Designing a minibinder against a PadR family regulator

The target was a DNA-binding transcriptional regulator of the PadR family from Eubacteriales, possibly just one domain of it.

Target sequence: MSSINLIILGYLQNKEKSAYEMVKEFDSWNLSNWLKISDPSIYKNIIKLCDNGYLNSRTVKEGEMPEKTLYSMNEKGNTYFNELMEESSKHIGKVYFEFNAFFNNIEHLPEEKRKEYLKNFKNKIEERRAFVASRYNHEKQHNEITGSGFILLELYNEFYSVLQKWSEKVFDHYN

Starting binder, 72 residues: SLTREELEKLVDKIFTQIGGTEELPGLTLEEIARMIADYAYGDDDDDDDDDDSEEFQEAVETLIEILEERDQ

A model of the two together, with the target as the first chain:
Amino acid sequence: MSSINLIILGYLQNKEKSAYEMVKEFDSWNLSNWLKISDPSIYKNIIKLCDNGYLNSRTVKEGEMPEKTLYSMNEKGNTYFNELMEESSKHIGKVYFEFNAFFNNIEHLPEEKRKEYLKNFKNKIEERRAFVASRYNHEKQHNEITGSGFILLELYNEFYSVLQKWSEKVFDHYN
Amino acid sequence: SLTREELEKLVDKIFTQIGGTEELPGLTLEEIARMIADYAYGDDDDDDDDDDSEEFQEAVETLIEILEERDQ
């Protein structure tokens, strides 16, 4: 299932935009903090969605500006959007942690290094927890983002709280 | 695998569609080459995004050369 296609099709609801405008808007959302997405992948998926018949395109020229292509969603695209929304509701995807490789090898470390590195790890988790908690508390008071944006922020606040508690248990286990 | 001539035609197609390299500010030539290679070879498997094939890497290198020649 393509999260990038879902984002593009959702954004083009009742809109007509160039690829550049879409990439700039998605960059302003900091989507790469939440999804595996990059500017090149956005461009590629826009082009492929159009080639596969989910987007209409038209070329415009405004004065002396270079020609640009504007994209809009068509009925086939809207059907595909609804299919992706339903499919996403049934599948949560895989969760990978880069630190899995570190912990798979933790027993190879001398005891003094294991203690040191686990402390580094615990401190980094606490730094992230504090940052997310601060962000969550700010938005809870100011309500400056969308409802769905706040729901996701709440998820990450709970996640890093659990992760911090877990890191304490791991540190205690080896010390 | 795609030949250099096929990759050149793909570059022309994509740049015609998006309006040229001026619509891709902030992307390096390598990033543009990877986008085009991903269009040609990226069929879908989420696992393949991180595990570039030798064929994909050869295409990226060829596309970088093509893009450098166009930038003259």

The site centred on a target helix bearing Pro40, Tyr43, Lys44, Ile47, Lys48 and Asp51, with Tyr20, the strand residues Thr69 and Tyr71, and the N-terminus nearby. Nothing was measured in a laboratory: every structure and every verdict came from a prediction. Each mutant was built on the best design so far, the incumbent, and compared with it. Substituted residues always belong to the binder.

1. The first mutant combined Ile14→Leu and Glu31→Leu. Ile14, in helix 1, had grazed target Ile47, and Glu31, in helix 2, had rested on target Pro40. The mutant ranked far worse and could not be placed reliably on the target. Both substitutions put leucine near hydrophobic partners, so these contacts did not explain the loss.

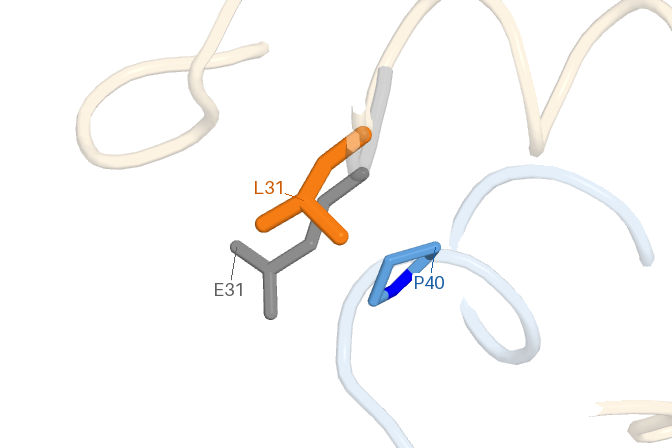
Glu31→Leu beside target Pro40, with the old side chain gray, the new one orange and the target blue. These views use one predicted model apiece and draw its polar contacts as dashes; the text follows the consensus of the predictions, so the two can differ.

2. Next came Gln17→Trp and Asp50→Glu. Gln17, in helix 1, had lain against target Ile47, its backbone hydrogen-bonded to target Thr69; the loop residue Asp50 had no lasting partner. A large predicted loss followed, with no dependable binding mode. Tryptophan may have fitted poorly in the glutamine's place, although its effect was not isolated.

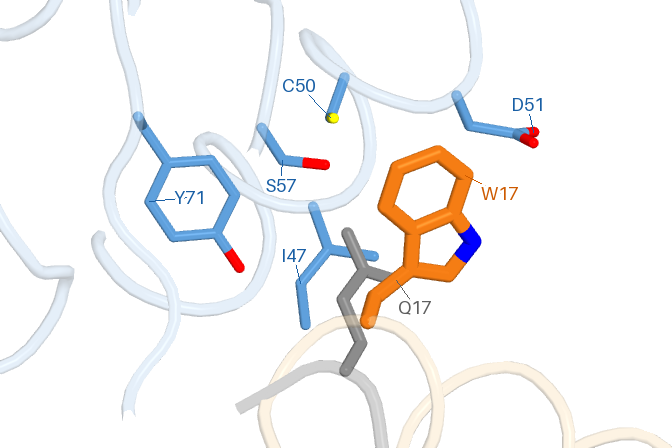
Gln17→Trp with target Ile47, Cys50, Asp51 and Tyr71.

3. Glu23→Trp and Leu24→Phe altered the loop after helix 1. Glu23 had hydrogen-bonded through its backbone to target Tyr43, which Leu24 also touched. The ranking stayed about level, and the incumbent remained. Phe24 kept the Tyr43 contact, plausibly because a ring can pack much as leucine does, while Trp23 found no stable partner. New bonds joined the binder's Gln17 backbone to target Tyr71 and binder Asp46 to the backbone of target Ile4.

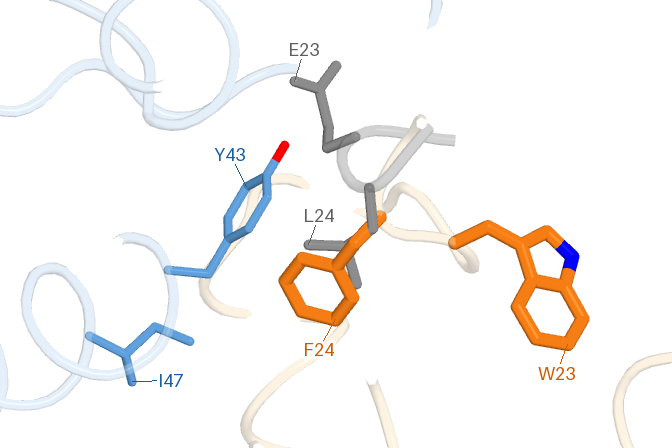
Glu23→Trp and Leu24→Phe near target Tyr43 and Ile47, with the old binder laid onto the new pose.

4. Leu24→Met was paired with Glu31→Phe, replacing side chains that had met target Tyr43 and Pro40, respectively. This mutant ranked worse, and its placement was uncertain. A second hydrophobic replacement of Glu31 had now accompanied a loss, hinting that a polar residue suited this position, though the methionine could also have been responsible.

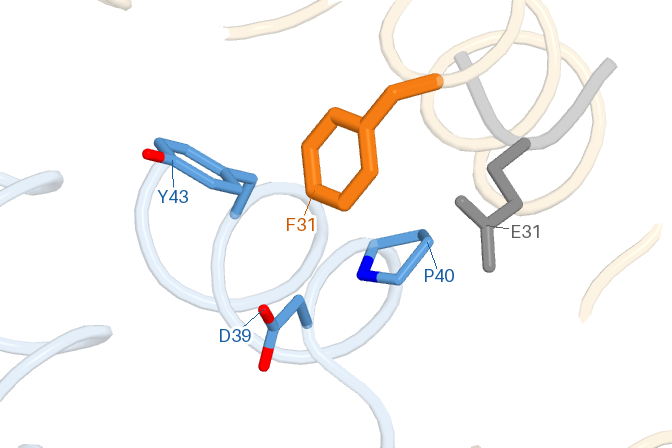
Glu31→Phe with target Asp39, Pro40 and Tyr43.

5. This mutant carried Gln17→Arg and Tyr39→Lys. Gln17 had touched target Ile47 and Thr69. Tyr39, in helix 2, had lain across target Lys44, Ile47 and Lys48, hydrogen-bonding to Asp51 and, through its own backbone, to Lys48. The predicted loss was large, and no trustworthy complex emerged. Extra positive charge near the target's lysines was a plausible cause.

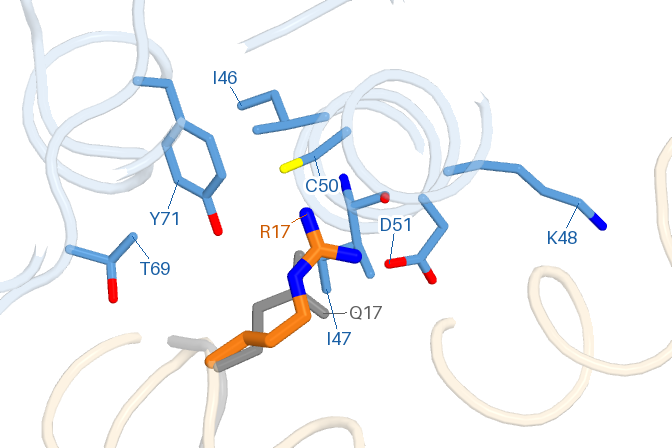
Gln17→Arg near target Ile47, Asp51, Thr69 and Tyr71, with the mutant laid onto the earlier design's pose.

6. Ile18→Val and Leu27→His came together. Ile18, in helix 1, had contacted target Ile47, and the loop residue Leu27 had covered target Pro40 and Tyr43. The pair ranked far worse and left the docking unresolved. A shorter side chain at 18 and a more polar ring at 27 could each have weakened the hydrophobic packing.

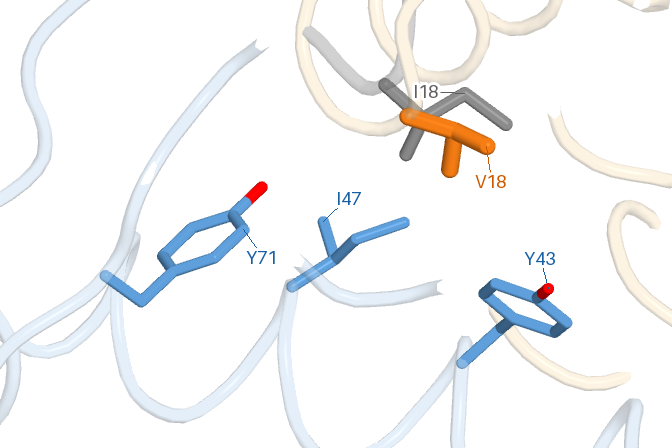
Ile18→Val with target Tyr43, Ile47 and Tyr71.

7. Gln17→Met was combined with Met35→Glu. Gln17 had met target Ile47 and Thr69, while Met35, in helix 2, had nestled against target Pro40, Tyr43 and Lys44. A large predicted loss resulted, without a reliable structure for the complex. Burying a carboxylate against proline and tyrosine was probably costly, even with a lysine nearby, but losing the amide at 17 may have mattered too.

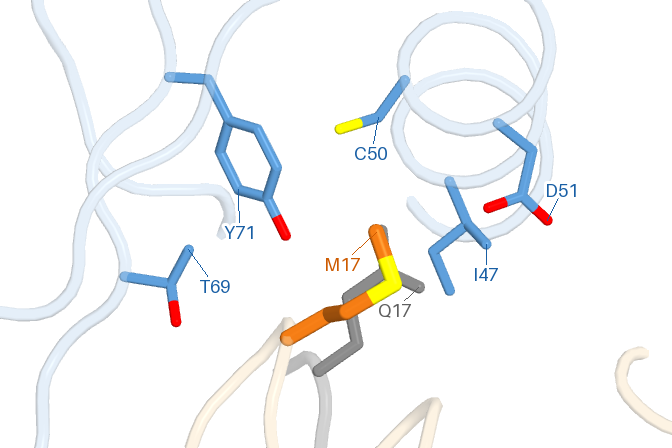
Gln17→Met with target Ile47, Cys50, Asp51, Thr69 and Tyr71.

8. Glu23→Phe and Tyr39→Asn changed the residue whose backbone had bonded to target Tyr43 and the ring that had spanned target Lys44, Ile47 and Lys48. The mutant ranked far worse, with no convincing placement. Since an aromatic residue at 23 had been tolerated in mutant 3, suspicion fell on asparagine, which is short and polar and could cover little of that surface.

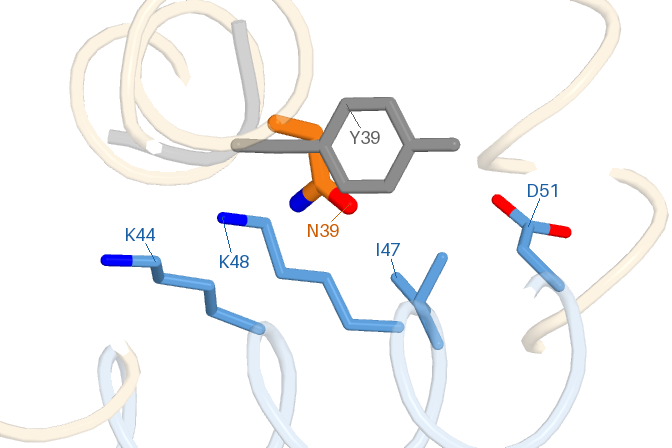
Tyr39→Asn with target Lys44, Ile47, Lys48 and Asp51.

9. Gln17→Val and Leu27→Phe replaced residues that had rested on target Ile47 and on target Pro40 and Tyr43, respectively. The outcome was a large predicted loss and an ill-defined complex. Valine lacks glutamine's reach and polar tip, and phenylalanine is bulkier than leucine, so either might have spoiled the fit.

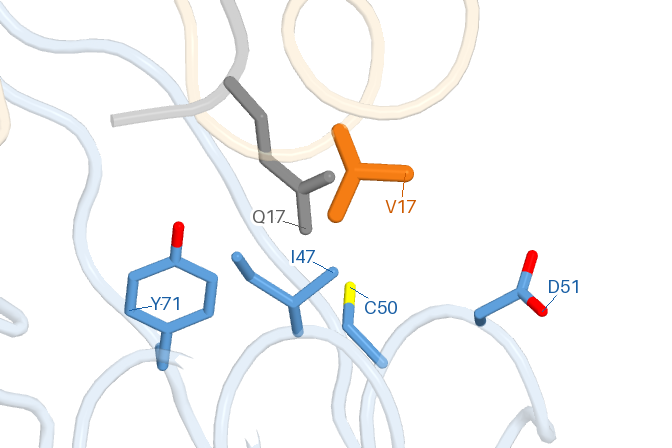
Gln17→Val with target Ile47, Cys50, Asp51 and Tyr71.

10. Gly19→Lys accompanied Tyr39→Met. Gly19, in the loop, had brushed target Glu67; Tyr39 had both covered the target helix and hydrogen-bonded to it. There was no clear predicted change, so the incumbent stayed. Lys19 reached target Thr59, and Met39 still touched target Lys44, Ile47 and Lys48 without the hydrogen bonds. Binder Gln17 gained contacts with target Cys50 and Tyr71, while binder Ile18, Glu23 and Glu31 lost theirs. Nonpolar bulk at 39 thus seemed more important than the hydroxyl.

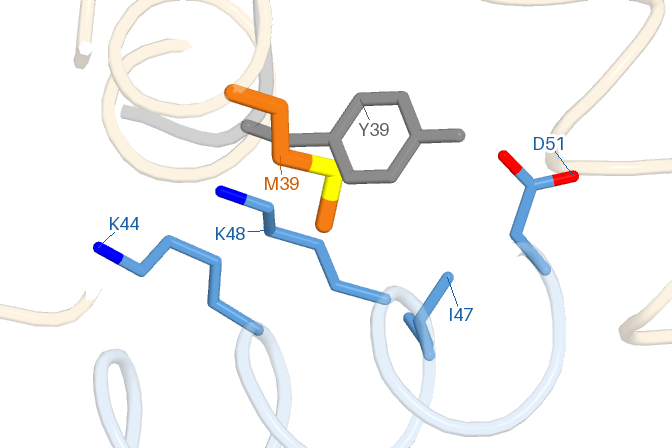
Tyr39→Met with target Lys44, Ile47, Lys48 and Asp51.

11. Pro25→Val was tried with Met35→Thr. Pro25, in the loop, had leaned on target Tyr20, and Met35 on target Pro40, Tyr43 and Lys44. This combination ranked far worse and gave no credible pose. Threonine was probably too short and polar to fill the methionine's space, although a contribution from valine could not be excluded.

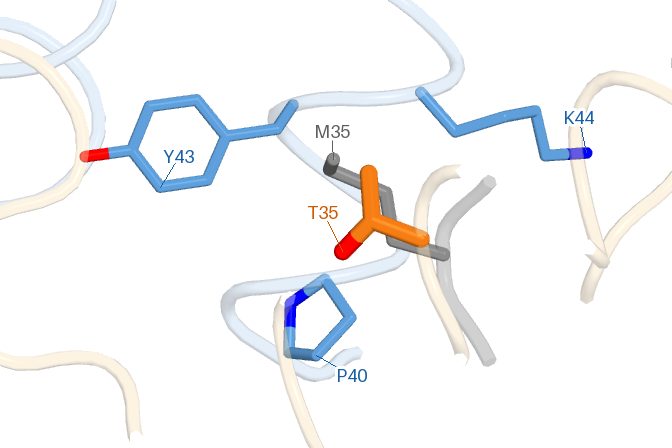
Met35→Thr with target Pro40, Tyr43 and Lys44.

12. Pro25→Lys was tried with Asp46→Ser. Pro25 had touched target Tyr20, while Asp46, in the aspartate-rich loop after helix 2, had only skimmed target Met1. The mutant ranked far better and became the incumbent. Lys25 kept the Tyr20 contact, and Ser46 lightly touched target Lys44. Binder Glu23 gained hydrogen bonds to target Ser18 and the Ala19 backbone, and the binder's Gln17 backbone bonded to target Tyr71. Removing proline may have let the first loop settle, or serine may have eased charge crowding in the second; the two effects could not be separated.

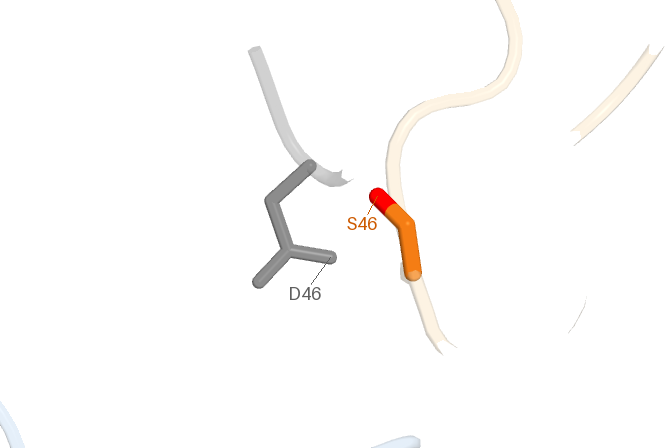
Asp46→Ser, with the old binder laid onto the new pose and no target residue close enough to be drawn.

13. Gln17→Met and Glu23→Ile were made on this new background. Gln17 had touched target Ile47 and hydrogen-bonded to its backbone, with its own backbone bonded to target Thr69 and Tyr71. Glu23 had bonded to target Ser18, Tyr43 and the backbone of Ala19 and Tyr20. A large predicted loss ensued. Met17 touched target Ile47 and Cys50 but kept only the backbone bond to Tyr71, and Ile23 had no regular partner. Binder Leu24, Glu31 and Asp44 also lost contacts. Extra nonpolar contact apparently could not replace the hydrogen bonds this incumbent had made.

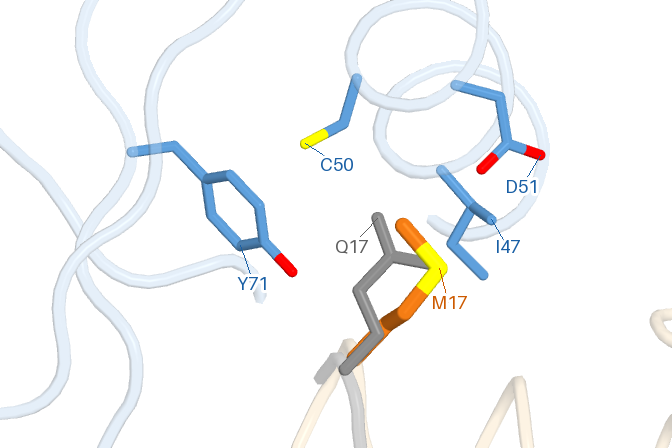
Gln17→Met with target Ile47, Cys50, Asp51 and Tyr71.

14. Glu23→Gln was combined with Asp49→Val. Glu23 had bonded to target Ser18, Ala19, Tyr20 and Tyr43, and Asp49, in the acidic loop, to target Ser38. The result was a predicted gain, and both substitutions were carried forward. Gln23 preserved the glutamate's bonds, suggesting that they needed no charge, while Val49 made no persistent contact. Binder Gln17 added a side-chain bond to target Tyr71, the binder's Gly19 backbone bonded to target Thr69, and binder Met35 reached target Ile47. The credit could not be assigned to either substitution alone.

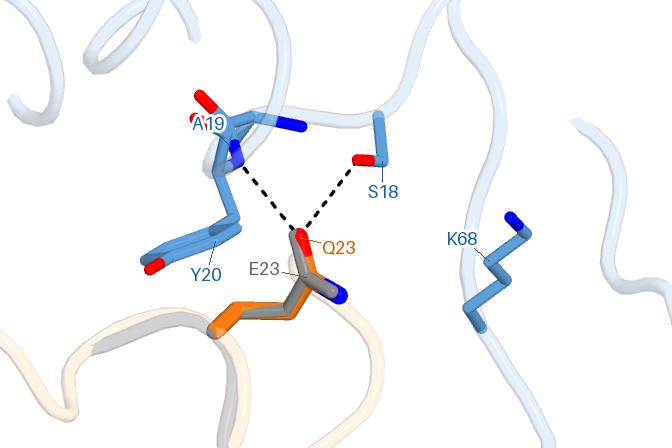
Glu23→Gln with target Ser18, Ala19, Tyr20 and Lys68.

15. The next mutant carried Tyr39→Arg and Asp47→Glu. Tyr39 had contacted target Ile47, Lys48 and Asp51. Asp47, in the acidic loop, had sat against the target's N-terminus, hydrogen-bonding to Ser2 and the backbone of Ser3 and Ile4. The mutant ranked far worse, and its position on the target was unreliable. Arginine may have been repelled by target Lys48, or the longer glutamate may have overshot the N-terminal backbone.

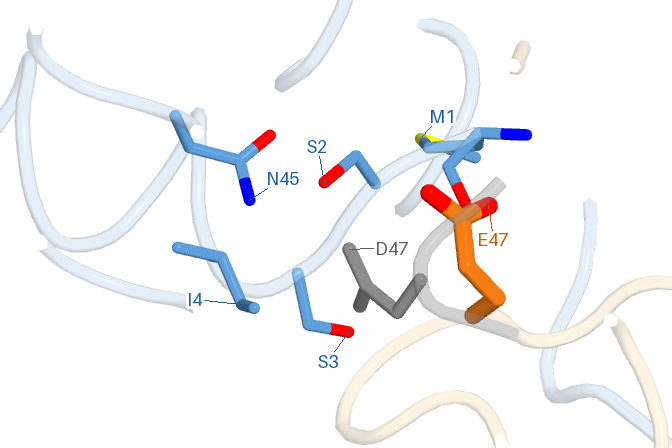
Asp47→Glu with target Met1, Ser2, Ser3, Ile4 and Asn45.

16. Met35→Ile and Asp38→Ala both lay in helix 2. Met35 had touched target Pro40, Tyr43, Lys44 and Ile47, and Asp38 had formed a salt bridge with target Lys44. The predicted loss was large. Ile35 reached only Pro40 and Tyr43, and Ala38 touched Lys44 without the charge pairing. Despite new hydrogen bonds elsewhere, binder Leu27 left target Asp39 and Pro40, and binder Gln17 lost its side-chain bond to target Tyr71. The shorter reach, the missing salt bridge or both were likely to blame.

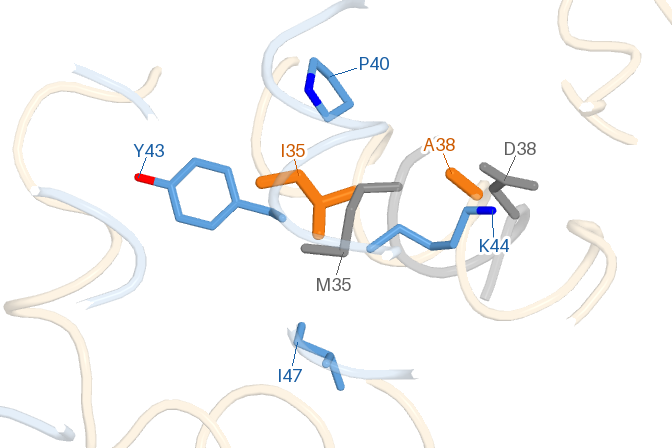
Met35→Ile and Asp38→Ala with target Pro40, Tyr43, Lys44 and Ile47.

17. Ile18→Leu was paired with Asp50→Tyr. Ile18 had rested on target Ile47, while Asp50 had no consistent contact. The mutant ranked about the same and was not adopted. Leu18 touched target Tyr43 and Ile47 and made a backbone-to-backbone bond with target Thr69; Tyr50 stayed unengaged. Gains elsewhere may have been offset as binder Gln17, Met35 and Asp44 each gave up a contact. Position 18 appeared to accept a hydrophobic side chain of equal size.

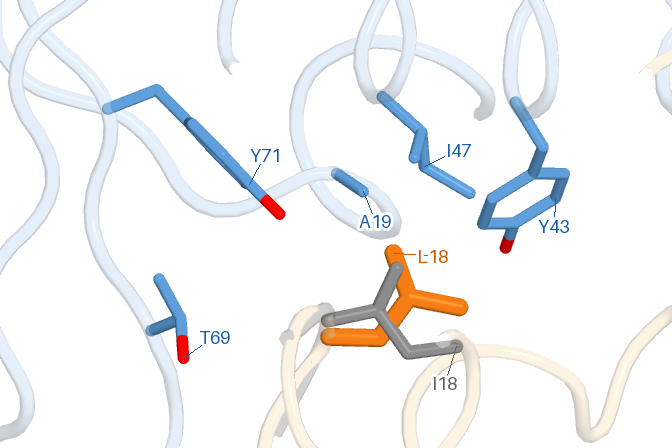
Ile18→Leu with target Ala19, Tyr43, Ile47, Thr69 and Tyr71.

The best design was mutant 14, carrying Glu23→Gln, Pro25→Lys, Asp46→Ser and Asp49→Val. It ranked far better than the start, and its interface was predicted with confidence.

Final sequence: SLTREELEKLVDKIFTQIGGTEQLKGLTLEEIARMIADYAYGDDDSDDVDDDSEEFQEAVETLIEILEERDQ

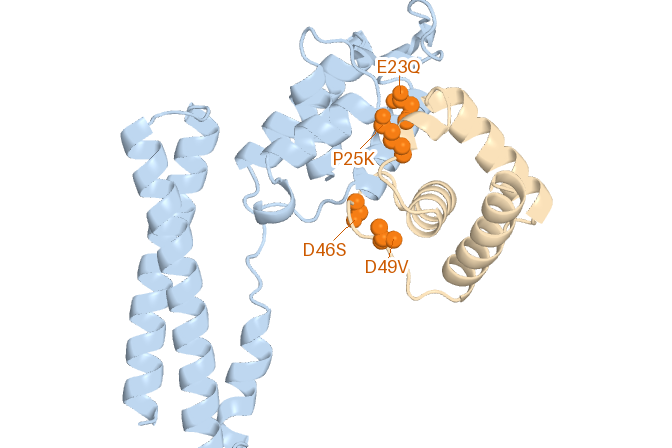
The final complex, with the target pale blue, the binder pale orange and side chains that differ from the start as orange spheres.

The predictions favored a hydrophobic cover over target Pro40, Tyr43 and Ile47: isoleucine or leucine at binder position 18, leucine or phenylalanine at 24, leucine at 27, a long, flexible methionine at 35, and tyrosine or perhaps methionine at 39. Around it they favored hydrogen-bonding side chains, with binder Gln17 facing target Asp51 and Tyr71, and binder Gln23 facing target Ser18, Ala19 and Tyr20. Binder Lys25 lay against target Tyr20. Binder Lys13, Asp38 and Asp44 paired with the opposite charges of target Asp51, Lys44 and Lys48, respectively, and binder Asp47 held the target's N-terminus.

The predictions argued against replacing binder Gln17 or Leu27, putting shorter or charged residues at 35, placing positive or small polar residues at 39, and making position 31 hydrophobic. Because every mutant carried two substitutions, these preferences remained inferences from recurring patterns.